# Interface mutations in a minibinder against a VCBS repeat-containing protein

The target was a VCBS repeat-containing protein from Lysobacter maris.

Target sequence: MTLIASALLSLGFAGGFAGGFASASTPAELPGGWRHPVASELEDPLRDDSPSRYTQATADFNGDGIDDTALLLKSRTRSAEALWVRLSDGAGGFRWLKPMEIGWDAPDVGVAMAIEVQAPGVIAYGCFDGIEDCDFGPVEERPKLKLAEPSLLYFRPDSAASLYFWSHSRQRLLRVWLSD

Starting binder sequence: MSDIFEEKLKQLRQILSRKEIEELREIYEEIKDDDDEVIQKSIYIFFFGIKKGKSLEEIRRKIEEVRQ

In silico complex, binder last:
């Protein structure tokens, strides 16, 4: 009875945090100086389709058989948000990576970005990380990534999207642009 | 180009579309001779405006208010 299980998941969200958004699988320890966003920082109807309001993604990003966690977190001391990824080492240990941070010398703008798991498969992209002039020509002419593991969409709702994926040869997250 | 604008542009290129970057560059041409503080406020107004779905015309109007 999979449809009944979906209704039970809805009941789980009714008991969520008043001051922040977190799923049941969110890591208990966060990087020092960082916190989960609060509700007022996530006021955007485009986030309503996500149980974490597009601030958490859980999958085996590095292919070691243990789920990893990506989070959008807010700085406790500065007007800043960051993408944090907690990677398993395959042996019960973990490490935190911070691939991206956005900061302001002005009043906080809330959370600008969104994250979501991208299923394994063939993914057309426009340009590789660090290329200023991206080419988003016809999809069938674009280079392709063939990814055996899930990867991480990093996007602005209704705007630009990129993909973080694990490079086994380089042992780090790499980024490509998917759309402008 | 202002050091402040160039520094912030490097960051924003990581999260804005090409169209949004082109729009920001056009706005910069109007404010490039202003003080760094005005330039910073204008970039903030631009980003907050596009996040809120404001038109470019509305964004420019608010930037003009800061310039005065």
């Amino acid at each position: 009875m999979t449809l009944i299980a979906s209704a039970l998941l809805s009941l789980g969200f009714a008991g969520g945090f008043a001051g922040g958004f977190a799923s049941a699988s969110t890591p208990a320890e966060l990087p020092g100086g960082w916190r989960h966003p609060v509700a007022s920082e996530l006021e955007d109807p485009l986030r309503d389709d996500s149980p974490s309001r597009y601030t958490q993604a859980t999958a085996d990003f590095n292919g070691d058989g243990i789920d990893d966690t990506a989070l959008l977190l807010k700085s406790r001391t500065r007007s800043a948000e960051a993408l944090w990824v907690r990677l398993s080492d395959g042996a019960g240990g973990f490490r935190w990576l911070k691939p991206m941070e956005i900061g302001w010398d002005a009043p906080d703008v809330g959370v600008a970005m969104a994250i979501e798991v991208q299923a394994p498969g063939v993914i057309a992209y426009g340009c590789f990380d660090g290329i200023e002039d991206c080419d988003f020509g016809p999809v069938e002419e674009r280079p392709k990534l063939k990814l055996a593991e899930p990867s991480l969409l990093y996007f602005r709702p209704d705007s630009a999207a990129s993909l973080y994926f694990w490079s086994h040869s380089r042992q780090r997250l790499l980024r490509v642009w998917l759309s402008d | 180009m202002s050091d402040i604008f160039e520094e912030k542009l490097k960051q924003l290129r990581q999260i804005l579309s090409r169209k949004e970057i082109e729009e920001l560059r056009e706005i910069y041409e109007e404010i490039k001779d202003d003080d760094d503080e005005v330039i910073q406020k204008s970039i903030y107004i631009f980003f907050f405006g596009i996040k809120k779905g404001k038109s470019l015309e509305e964004i420019r109007r608010k930037i003009e208010e800061v310039r005065q």

All structures and effects on binding were predicted computationally rather than measured.

## 1. I15V+S17T

Relative to the starting binder, I15V+S17T was expected to hurt binding. In helix 1, I15 had rested against target I102 and M113, while loop residue S17 had touched target D180. Valine shortened a hydrophobic side chain, and threonine added a branch beside the aspartate. The candidate could not be placed reliably, leaving the cause unresolved, and the starting binder remained the current lead.

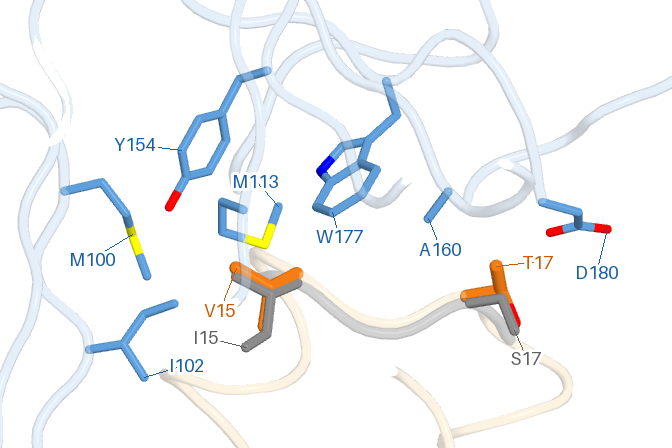
I15V+S17T near target I102, M113 and D180, with old side chains in gray, new ones in orange and target residues in blue. These views use one predicted model apiece and draw its polar contacts as dashes; some don't hold up in repeat predictions, and the text doesn't count them.

## 2. Q14K+K51R

Q14K+K51R was also expected to hurt, and was dropped. Q14, in helix 1, had contacted target M100 and hydrogen-bonded to target R175, and K51, in helix 3, had hydrogen-bonded to the backbone of target V109. A lysine near R175 may have introduced charge repulsion, but with no dependable model of the complex, neither mutation could be singled out.

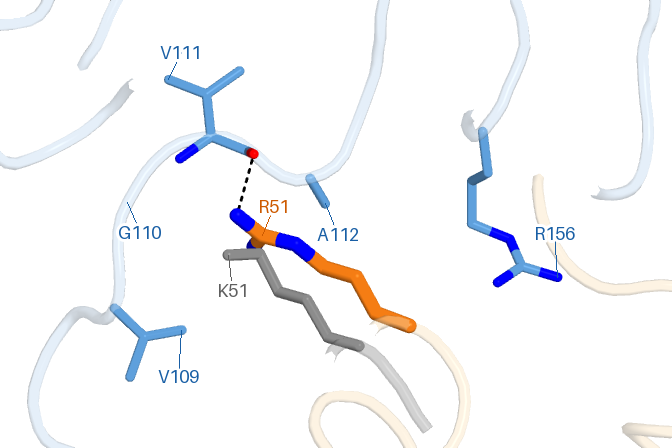
K51R beside target V109, G110 and A112.

## 3. Q14W+I15V

Q14W+I15V was expected to help greatly and became the current lead. W14 gave up the glutamine's hydrogen bonds and lay against target F128, R175, V176 and W177. V15 retained the contacts with target I102 and M113, reached Y154 and formed a backbone hydrogen bond to R156.

In helix 3, I43 and F48 gained contact with target W104, and F47 with target R156, while loop residue L16 largely lost its contact with R156. A broad indole ring plausibly suited this partly aromatic strand surface, although the two mutations were not tested separately.

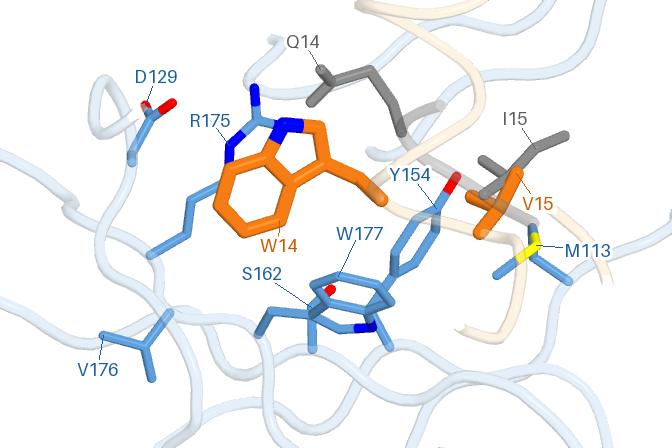
Q14W+I15V among target M113, Y154, R175, V176 and W177.

## 4. V15I+F47Q

Compared with the new lead, V15I+F47Q was expected to hurt severely. F47 had lain against target W104, A112 and R156, where a polar glutamine would probably replace an aromatic ring poorly. Restoring isoleucine might also have crowded the site at target I102, M113 and Y154. The candidate's placement was too uncertain to distinguish these explanations.

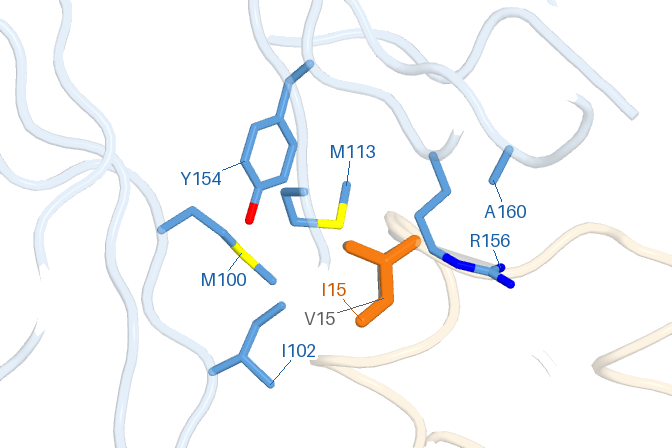
V15I superimposed on the earlier design's pose, near target I102, M113 and Y154.

## 5. R18I+I21L

The helix 2 pair R18I+I21L was expected to hurt considerably. R18 had touched target W177 and formed a salt bridge with target D180, despite lying near the target's positively charged R142, whereas I21 had only grazed W177. No reliable complex emerged. Loss of the salt bridge was a plausible cause, though I21L may have contributed.

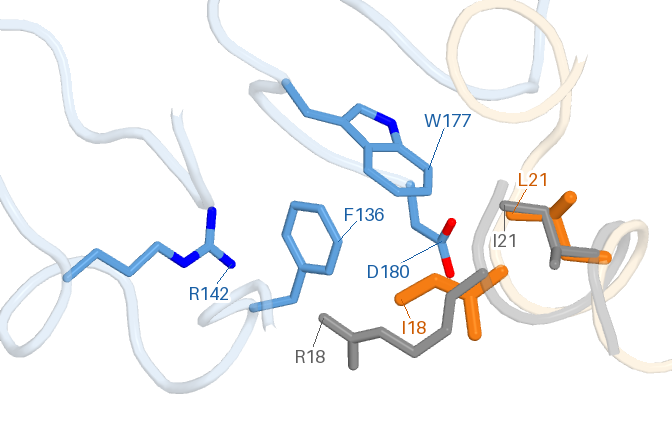
R18I+I21L with target F136, R142, W177 and D180.

## 6. R18W

On its own, R18W was expected to hurt greatly. Tryptophan offered a large surface for contact with target W177 but no charge to pair with target D180. Although its contacts could not be established, the result suggested that hydrophobic bulk was no substitute for the charge and flexibility of arginine.

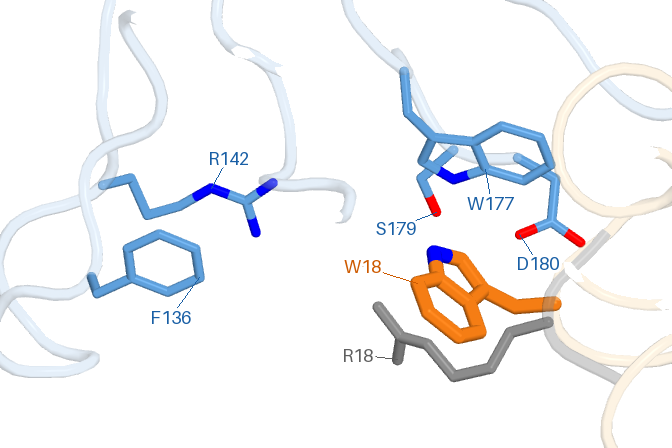
R18W near target F136, W177 and D180.

## 7. L16M

The loop mutation L16M was expected to hurt substantially. L16 had made only glancing contact with target R156, A160 and W177, and the methionine candidate had no trustworthy placement. These contacts did not explain so large an effect. Leucine may instead have helped shape the turn between helices 1 and 2.

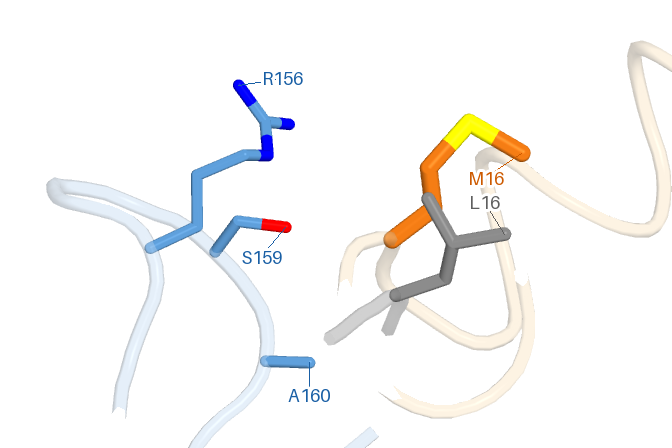
L16M beside target R156, S159 and A160.

## 8. F47W

F47W, in helix 3, was expected to help and was carried into the current lead. W47 preserved the contacts with target W104, A112 and R156 and extended to I102. Elsewhere, binder K51 gained a hydrogen bond to the backbone of target V109, and binder F48 lost contact with target W104. The larger ring probably covered this mostly hydrophobic patch more completely.

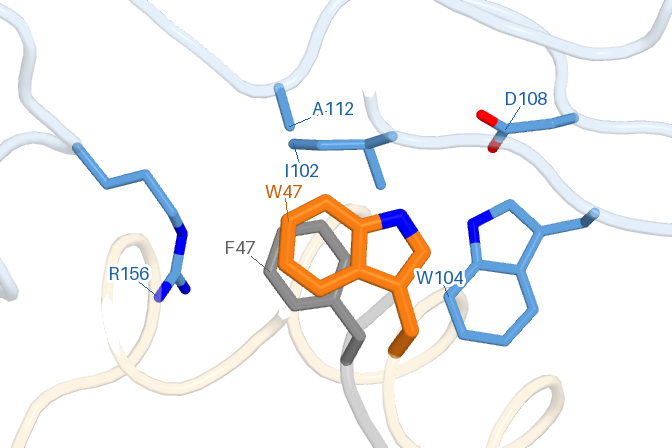
F47W among target I102, W104, A112 and R156.

## 9. K8F+V15T

In helix 1, K8F+V15T was expected to hurt markedly. K8 had hydrogen-bonded to the backbone of target G103 and leaned on target W104, and a phenylalanine side chain could donate no such bond. Threonine, though shaped like valine, brought a hydroxyl to the hydrophobic site at target I102, M113 and Y154. Either change could have been responsible, and the new contacts remained undetermined.

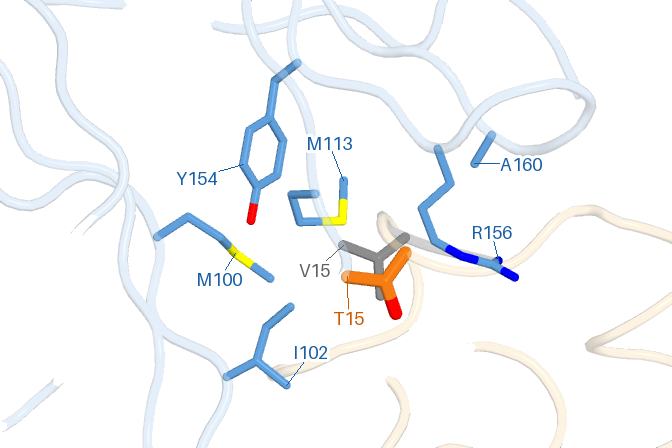
V15T overlaid on the earlier design's pose, with target I102, M113 and Y154.

## 10. E20T

E20T was expected to hurt binding sharply. From helix 2, E20 had formed a salt bridge with target R156 and a hydrogen bond with target S159. The candidate yielded no credible bound arrangement, but a short, neutral threonine could not have kept the charge pair and may have fallen short of the serine.

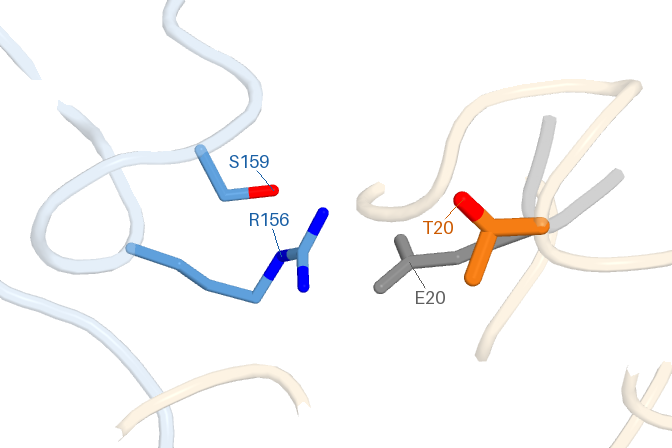
E20T next to target R156 and S159.

## 11. W14H+S17H

Introducing histidines through W14H+S17H was expected to hurt greatly. In the current lead, W14 had spread across target D129, S162, R175, V176 and W177, and S17 had sat against target S159 and D180. Histidine may have been too small and polar at position 14, or too bulky in the loop. The complex was too uncertain to tell.

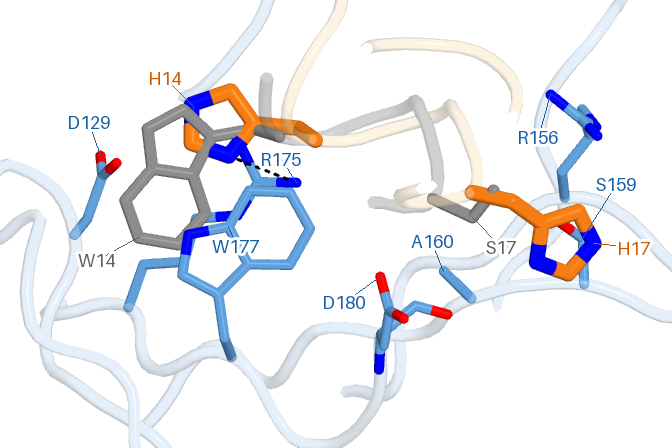
W14H+S17H near target D129, S159, R175, W177 and D180.

## 12. I21V+K51T

Together, I21V+K51T were expected to help, and this candidate became the current lead. I21 had touched target W177, whereas V21 made no persistent contact. K51 had formed a salt bridge with target D108 and hydrogen bonds to the backbone of target V109 and G110, while also touching G110 and A112. T51 kept only the A112 contact, and binder W47 newly reached target V109.

The mostly lost contacts did not readily explain the gain. Smaller side chains may have let the binder settle more comfortably, but neither mutation could be credited alone.

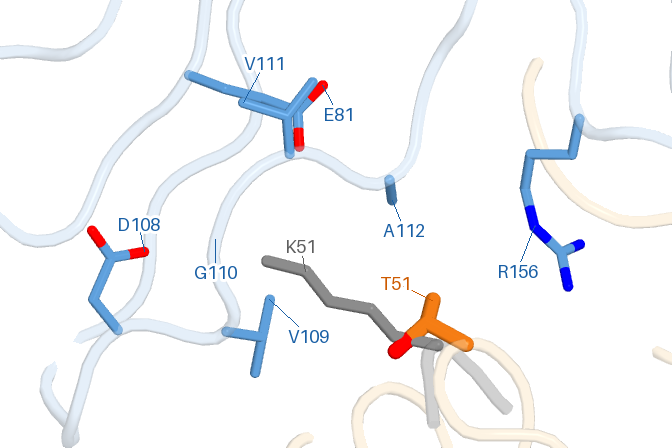
K51T with target D108, V109, G110 and A112.

## 13. E20R

Reversing a charge with E20R was expected to hurt severely. E20 had kept its salt bridge to target R156 and its hydrogen bond to target S159 in the current lead. Arginine presumably turned attraction to R156 into repulsion, although the candidate could not be positioned with any certainty.

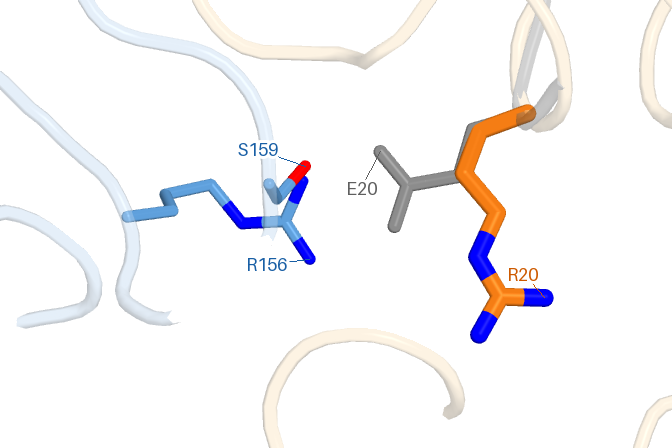
E20R superimposed on the earlier design's pose, beside target R156 and S159.

## 14. E20L+I43L

E20L+I43L was expected to hurt substantially. Leucine could reproduce neither of the glutamate's polar interactions with target R156 and S159, and I43L reshaped a helix 3 side chain that had rested on target W104. No dependable complex was obtained. The outcome matched the other replacements of E20, so it revealed little about I43L itself.

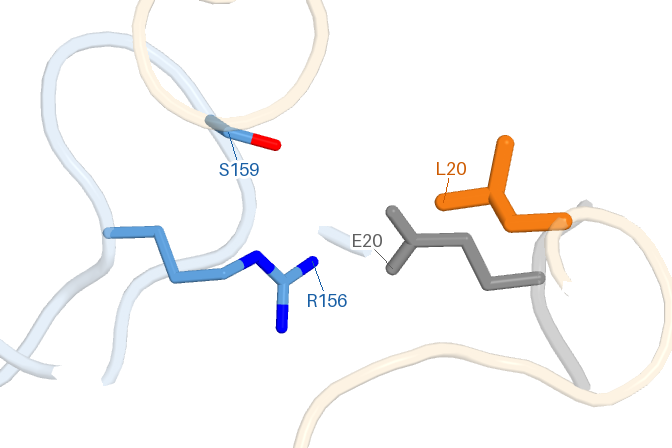
E20L near target R156 and S159.

## 15. K8L+R18Q

With K8L+R18Q, the mutations were expected to hurt greatly, and the current lead was retained. K8 had engaged target G103 and W104, while R18 had lain along target F136 and W177 and held D180 through a salt bridge and a backbone hydrogen bond. The new contacts were uncertain. Losing the charge at position 18 fitted the earlier results there, but K8L also removed a hydrogen-bond donor.

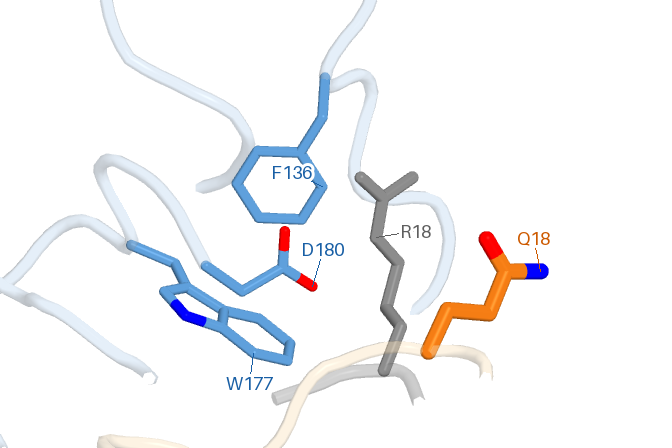
R18Q overlaid on the earlier design's pose, with target F136, W177 and D180.

## Best design and target preferences

The best design carried Q14W+I15V+I21V+F47W+K51T, a combination expected to help binding greatly relative to the start.

Final binder sequence: MSDIFEEKLKQLRWVLSRKEVEELREIYEEIKDDDDEVIQKSIYIFWFGITKGKSLEEIRRKIEEVRQ

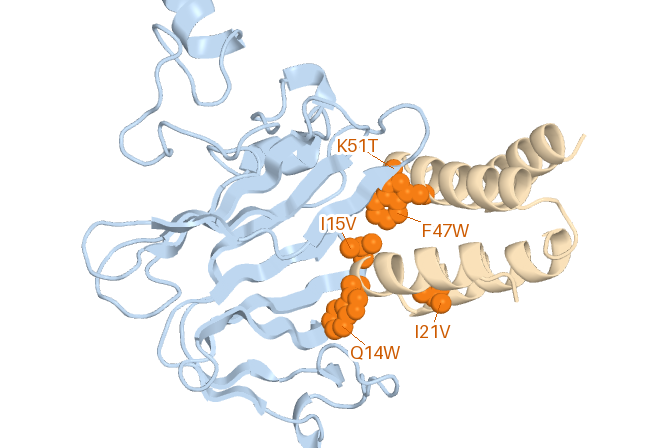
The final complex, with the target in pale blue, the binder in pale orange and the mutated side chains as orange spheres.

The predictions favored large aromatic side chains at two binder positions: W14 against target F128 and R175 to W177, and W47 against target I102, W104, V109, A112 and R156. Only the benefit of W47 was isolated. A small hydrophobic V15 accompanied W14, meeting target I102, M113 and Y154. Binder K8, I43 and Y44 also lay against target W104, though Y44 was never varied. The smaller V21 and T51 were favored as a pair, so a salt bridge to target D108 appeared dispensable.

Around this core, the predictions favored complementary charges, with an acidic E20 facing target R156 and a basic R18 facing target D180. They disfavored neutral or positive replacements of E20, tryptophan at 18 and methionine in place of L16. On the weaker evidence of paired mutations, they also argued against replacing K8 or S17, and against lysine or histidine at 14, threonine at 15 and glutamine at 47.